The target was a GntR family transcriptional regulator from Eubacteriales.

Target sequence: MGRTQIENPVYQQIAVDLAGKIAAGKYREQERIRGRSVLASYYNVSPETIRKAVGILADVGIVQIHQGVGVEVVSAQKAREYQEKYSAISNLNSLKAELLSLLKEQQEQEKRLKSKMNELIDCTERFQDMNPFTPFEIPITKDTKYLGKTISEIHFWQNTLATIIAIKRGDRLILSPGSYAVLKENDILYVVATEESYNRVKSFLKK

Starting minibinder sequence: SVYLFLAQFFASFSREQSRLLALYFLKFGREMERNGEDDRRARQFEEMSRFAAAMAGLDFDEEILRQ

This is the structural model for those sequences.
């Protein structure tokens, strides 16, 4: 559905406005509304546009046209029904237009977000020789070798070729731990490694 | 190394921001996979999603995100 919403013709808008005035009682039943030239001036439109608007109201029985004399109000009730119908339709069309605009804006923002995410990945490709981004989780237990030792003391990288990017300690997540970080029971190490290096980490820390 | 860069990069986001980034990385990766687009790029998006979640301390349930 790619159609642009088209506004109601001006003569239809005038018909609705006139029906509203009749429904509000500004013109009583059997009262004559001013001639088409006066209405054209009031609405700042051509007399032909007024003729079309009045013609619509006559067709639905709200007014009666007396040639050369003017326009007579016939039914305020039909004017109220006409106004309610087109007011409801106008509100729904306006709501539809707003929803479509918001969806379009959301799509444009998602395109921009995706573009920036692609740029981030492109930047990392220039620096990365490894495929996996998913860190391995390595729980530190009472049976883990090197409890109480620092990452530096045990030469972790040299023995495993794995990079520790975080340590979860209780409810805390310690990002980018330094080489002086100590292995404590109940820690979870988050390491980035190949599958081979991950296996080396498991073996290296095994009693 | 690129992993330390990414850790610092994602550390600058709040937990909620990191959650949203992880969700959108996964969403776009899955869309690329469904559309038969660049399979390598789709995998990179999904992997970045897991990295962002891990750095935020989030426990992602991939099954919920597929729905």
């Amino acid at each position: 559905m790619g159609r642009t919403q088209i506004e109601n013709p001006v003569y239809q808008q005038i018909a609705v406005d006139l029906a509203g005035k009749i429904a509000a009682g500004k013109y009583r039943e059997q009262e004559r509304i001013r001639g088409r030239s006066v209405l054209a001036s009031y609405y700042n439109v051509s007399p032909e546009t007024i003729r079309k608007a009045v013609g619509i109201l006559a067709d639905v029985g709200i007014v009666q046209i007396h040639q050369g004399v003017g326009v007579e109000v016939v039914s305020a009730q039909k004017a109220r029904e006409y106004q309610e119908k087109y007011s409801a339709i106008s509100n729904l069309n306006s709501l539809k237009a707003e929803l479509l605009s918001l969806l379009k804006e959301q799509q444009e923002q998602e395109k921009r977000l995706k573009s920036k995410m692609n740029e981030l990945i492109d930047c990392t490709e220039r620096f990365q020789d490894m495929n996996p981004f998913t860190p391995f989780e390595i729980p530190i237990t009472k049976d883990t070798k090197y409890l109480g030792k620092t990452i530096s003391e045990i030469h972790f990288w040299q023995n495993t070729l794995a990079t520790i990017i975080a340590i979860k300690r209780g409810d805390r997540l310690i990002l980018s731990p330094g080489s002086y970080a100590v292995l404590k029971e109940n820690d979870i190490l988050y390491v980035v490694a190949t599958e081979e290096s991950y296996n080396r980490v498991k073996s290296f820390l095994k009693k | 190394s690129v992993y330390l860069f990414l850790a610092q990069f994602f550390a600058s986001f709040s937990r909620e921001q990191s959650r949203l980034l992880a969700l959108y990385f996964l969403k776009f990766g899955r869309e690329m996979e469904r559309n038969g687009e660049d399979d390598r790029r789709a995998r990179q998006f999904e992997e970045m999603s897991r990295f962002a979640a891990a750095m935020a301390g989030l426990d992602f349930d991939e099954e919920i995100l597929r729905q």

Nothing here was measured: every structure and every effect on binding was a computed prediction.

The first step paired the binder edits L4Q and A54M, and the predicted effect on affinity was beneficial. Neither original residue had kept a steady contact with the target. In helix 3, the longer M54 reached target P135 and Y190, while Q4 in helix 1 grazed target I165 and S176. The added nonpolar packing plausibly helped, but the pose also shifted, and neither edit was tested alone. This design became the reference, the base and comparison for what followed.

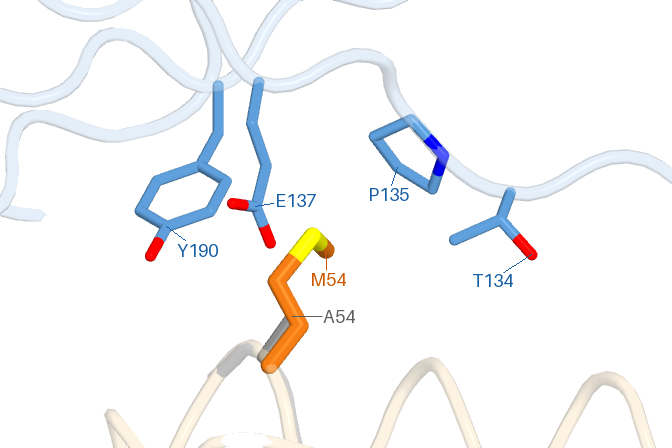
A54M beside target T134, P135, E137 and Y190, with the old side chain in gray, the new one in orange and target residues in blue. Throughout, dashed lines are the polar contacts of just the one model drawn; a bond that most other predictions lack is treated as absent in the text.

A7Q with F51L seemed to leave predicted affinity intact. In helix 1, position 7 traded a faint contact with target L175 for faint ones with I165 and S176. In helix 3, F51 had rested on target P135 and I165, whereas leucine only brushed target F133 and P135. New packing of binder M48 and M55 against target L120 and L175, respectively, may have compensated. The reference stayed as it was.

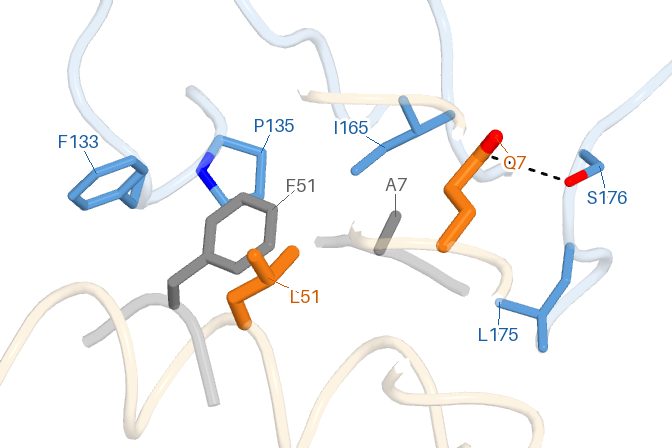
F51L and A7Q with target F133, P135, I165, L175 and S176.

E47S with F51M appeared beneficial to modelled binding. Binder E47 had lain against target P132, whereas serine met target F133 and hydrogen-bonded to its backbone. M51 kept the phenylalanine's partners and added target F133. Elsewhere, binder Q4 settled against target I165 and bonded to the backbone of I164, and binder Q8 reached target L175. A small hydroxyl-bearing residue and a flexible nonpolar one may have allowed a closer fit, though their shares could not be separated. Both entered the reference.

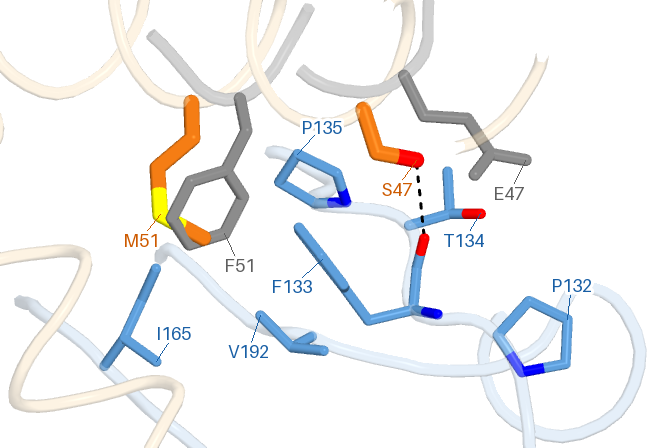
F51M and E47S with target P132, F133, T134, P135, I165 and V192.

The short version for A7Q, now on its own, was a prediction of worse binding. Alanine had sat against target I165, but glutamine found no steady partner, and the contacts just gained by binder Q4 and Q8 disappeared. The same edit had been tolerated alongside F51L, when position 7 hardly met the target, so the closer fit may have left less room for a long polar side chain. Alanine was retained.

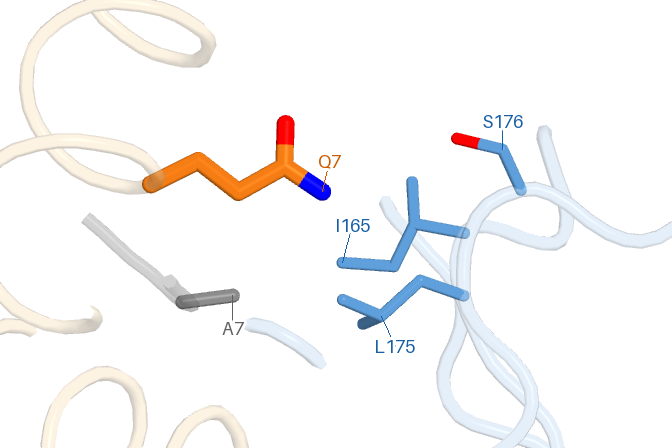
A7Q with target I165, L175 and S176.

Incorporating M48F was predicted to boost affinity greatly. In the reference, this helix 3 methionine had engaged only target I121. Phenylalanine reached L120 and I121 on the target's helix as well as M130 and F133 in the following loop, suggesting that its broad ring filled a hydrophobic hollow between the two. Binder R40 and Q44 also gained contact with target P132, while binder M54 lost target F136. The edit was carried forward.

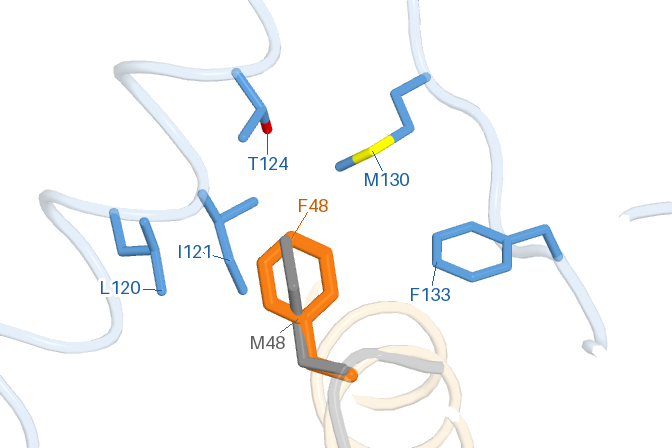
M48F among target L120, I121, T124, M130 and F133.

When F10L and K27H went into the binder, computed affinity fell sharply. K27 in helix 2 had formed a salt bridge with target E110, which the shorter, mostly uncharged histidine only skimmed. Position 10 lost its light touch on target L120, and binder V2 lost contacts with target T124 and Q128. The broken charge pair was a plausible cause, but the smaller residue at 10 might also have disturbed helix 1. Both edits were dropped.

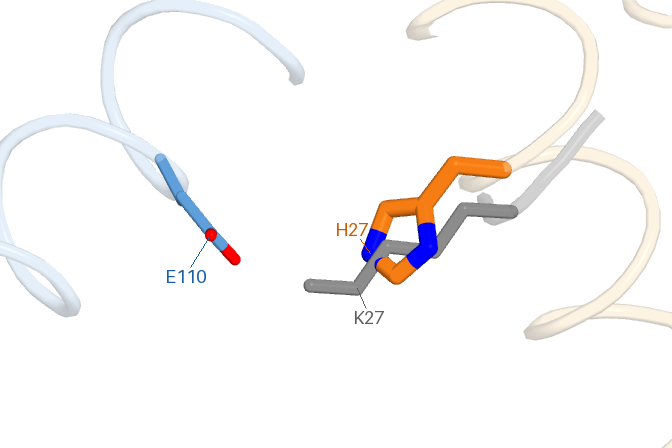
K27H beside target E110.

For R40L with S47F, the expected effect on affinity was detrimental. R40 in helix 3 had made a salt bridge to target E125, hydrogen-bonded to target N131 and the M130 backbone, and leaned on target P132. Leucine did none of this. F47 spread over target F133, T134, P135 and V192 but gave up serine's backbone hydrogen bond. The extra nonpolar contact apparently could not repay the lost polar interactions, and the reference stood.

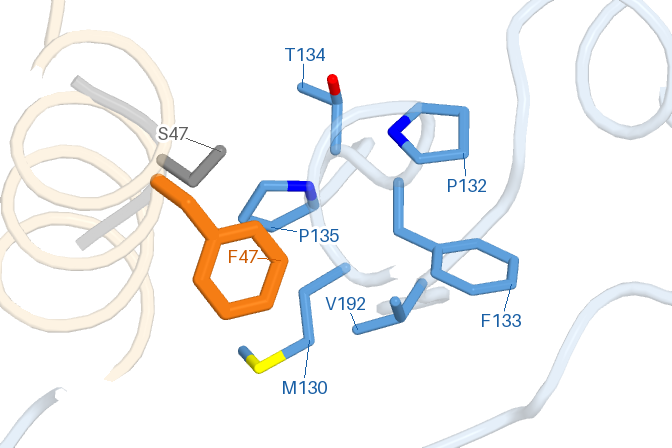
S47F with target M130, P132, F133, T134, P135 and V192.

Y3P seemed to diminish predicted affinity. Near the start of helix 1, tyrosine had covered target M130, F133, T163 and V192, of which proline kept only F133 and V192. The hydrogen bond from the backbone of binder V2 to target Q128 also vanished. Proline probably offered too little surface, and its constrained backbone may have unsettled its neighbour. The edit was not kept.

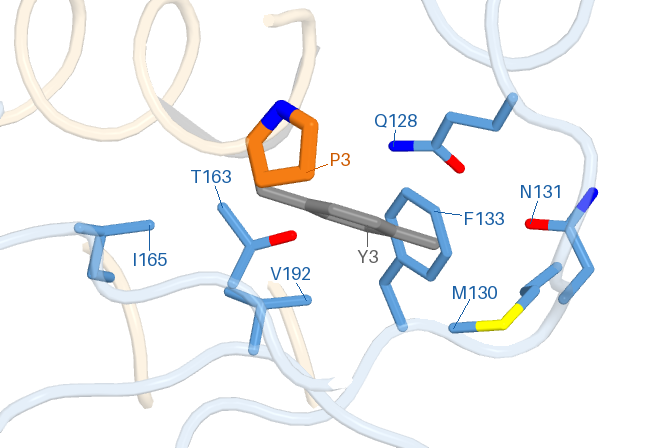
Y3P with nearby target residues, including M130, F133, T163 and V192.

R50K appeared inconsequential for modelled binding. At this helix 3 position, both side chains lay against target P135, suggesting that the contact relied on their hydrocarbon stems more than on a particular charged tip. Binder M54 regained target F136 without evident benefit, and arginine remained in the reference.

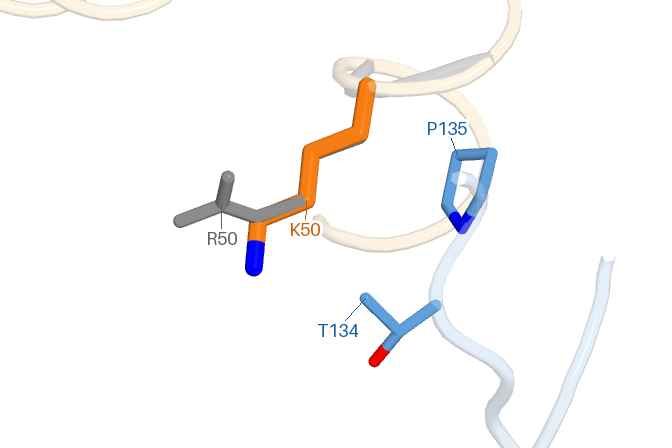
R50K beside target T134 and P135.

For S1A with F9W, the prediction in brief was worse binding. The binder's terminal serine had lightly touched target Q128 and T163, whereas alanine had no lasting contact. In helix 1, tryptophan met target L120 just as phenylalanine had, so its bulk bought no new partner. Binder V2 lost contacts with target T124 and Q128, and binder L6 lost target F133. Either edit could have nudged helix 1, and neither was retained.

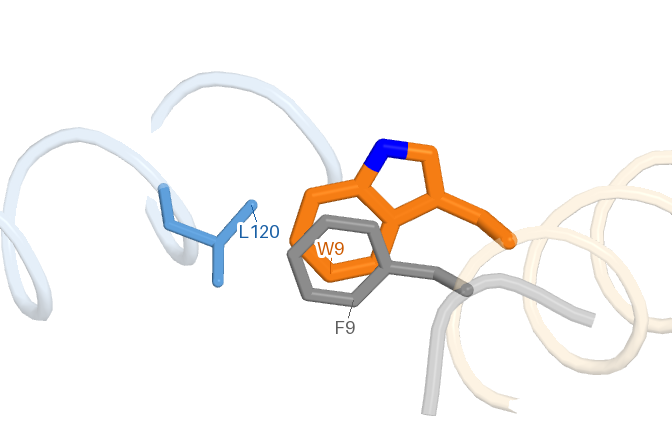
F9W beside target L120.

Incorporating Y3P with Y24N was expected to reduce affinity. Proline again gave up target M130 and T163. In helix 2, Y24 had spanned target E110, L113 and M117, and the shorter asparagine no longer reached E110. Binder E31 also came near target E110, a potentially repulsive pairing. Because Y3P had been unfavorable alone, this step said little about Y24N itself. The reference was unchanged.

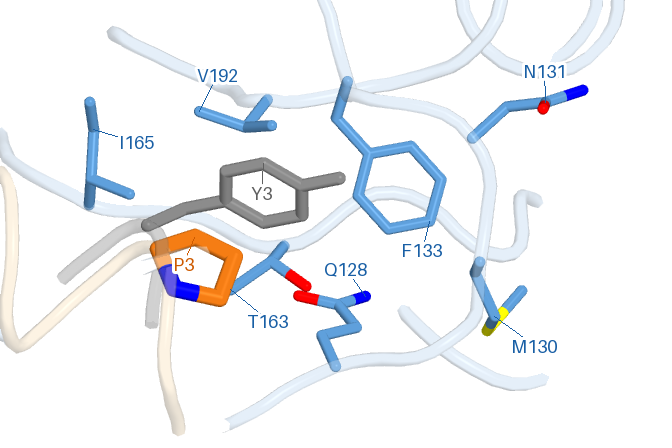
Y3P, from the pair with Y24N, near target Q128, M130, F133, T163 and V192.

When Y3F and F45V were introduced, predicted affinity dropped steeply. The variant could not be placed reliably on the target, so there were no new contacts to explain the result. Position 3 had lost its hydroxyl, and position 45 in helix 3 had lost the ring that covered target M117, N118 and I121. Valine's small size and modest helix propensity made it a suspect, but an unproven one. The pair was discarded.

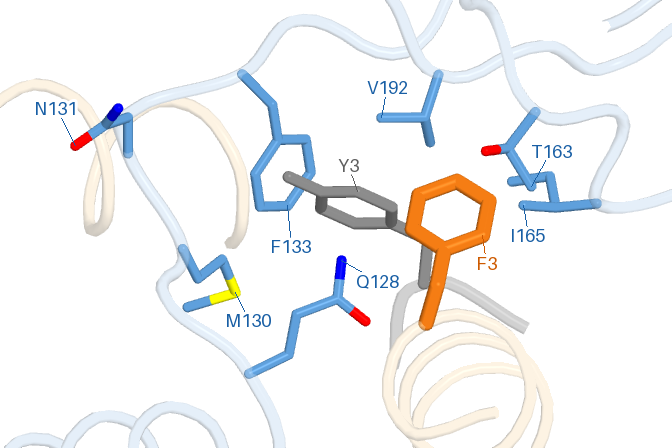
Y3F laid onto the earlier design's pose, near target M130, F133, T163 and V192.

The computed effect of R40A with F45L on affinity was detrimental. Alanine lost the arginine's whole network with target E125 and the loop from M130 to P132. Leucine held on to target I121 but not M117 or N118. Both losses plausibly mattered, echoing the earlier steps that had shortened these side chains. The reference kept R40 and F45.

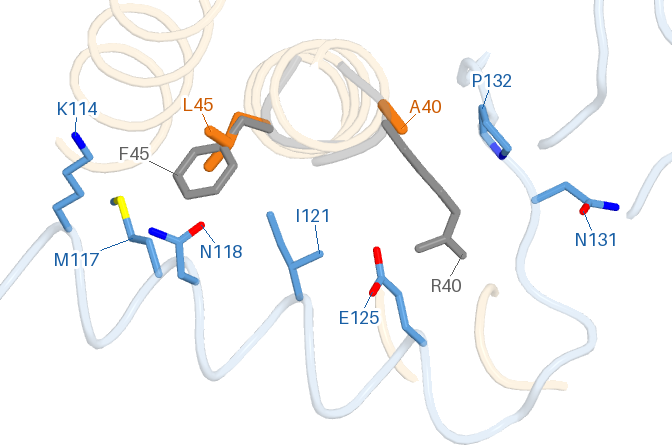
F45L and R40A with target K114, M117, N118, I121, E125, N131 and P132.

The short version for L6F with F45W was much worse predicted binding. Tryptophan met the same target residues as F45, while position 6 in helix 1 kept target T124 but exchanged target F133 for L120. Binder V2 came away from target T124 and Q128, and binder E31 approached the like charge of target E110. Enlarging two side chains may have crowded the interface, despite some new packing elsewhere. Neither edit was adopted.

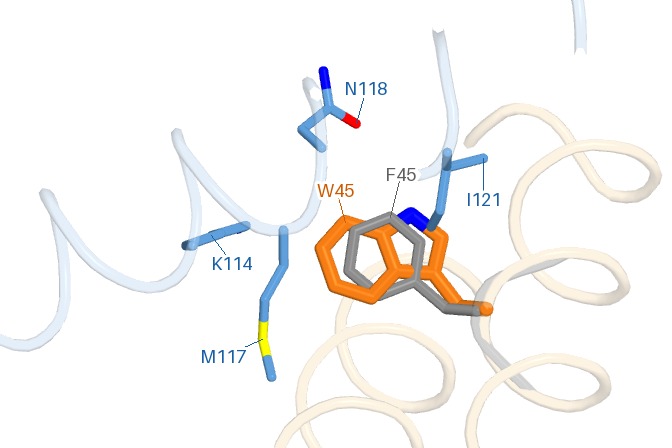
F45W with target K114, M117, N118 and I121.

Incorporating Q8A was not expected to alter affinity. In helix 1, glutamine had lain against target L175 and hydrogen-bonded to target S176, whereas alanine barely reached L175. That bond may have been worth little, or new packing by binder M51, M54 and M55 may have offset its loss. The reference retained Q8.

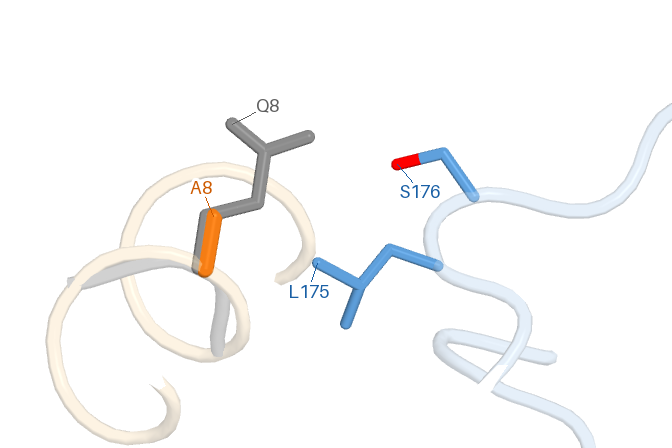
Q8A beside target L175 and S176.

The best design overall was the reference established by M48F, which also carried L4Q, E47S, F51M and A54M. It was predicted to bind far better than the start, with a confidently modelled interface.

Final sequence: SVYQFLAQFFASFSREQSRLLALYFLKFGREMERNGEDDRRARQFESFSRMAAMMAGLDFDEEILRQ

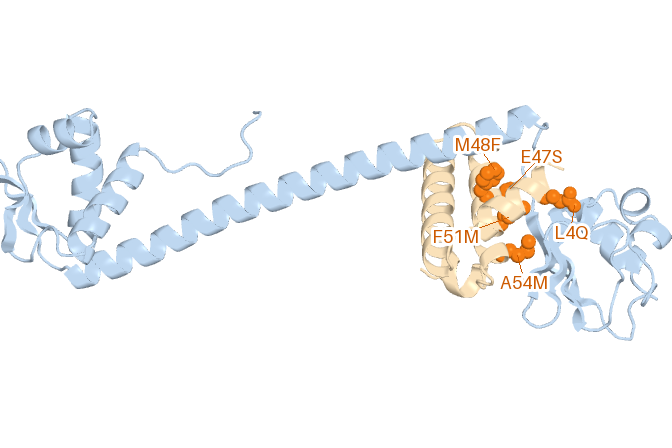
The final complex, with the target in pale blue, the binder in pale orange and side chains that differ from the start as orange spheres.

Against this target, the predictions favored a closely fitted hydrophobic core. The clearest case was phenylalanine at binder position 48, bridging target L120, I121, M130 and F133. Binder Y24, F25, F28 and F45 covered the target helix around M117, and binder V2 and L6 met target T124. Position 3 did better with tyrosine than with proline. Toward the target's strands, the favored combination placed methionines at binder positions 51 and 54, a small residue at 7, and side chains able to hydrogen-bond to the target backbone at 4 and 47.

Around that core, the favored design paired positive charges with target acids: binder K27 with target E110, binder R40 with target E125, and binder R41 with target D122 and E125. The predictions argued against proline at binder position 3, and against glutamine at 7 once that site was snug. On the evidence of paired edits only, they also disfavored removing the charge at 27 or 40, or replacing F45 with a smaller or larger side chain.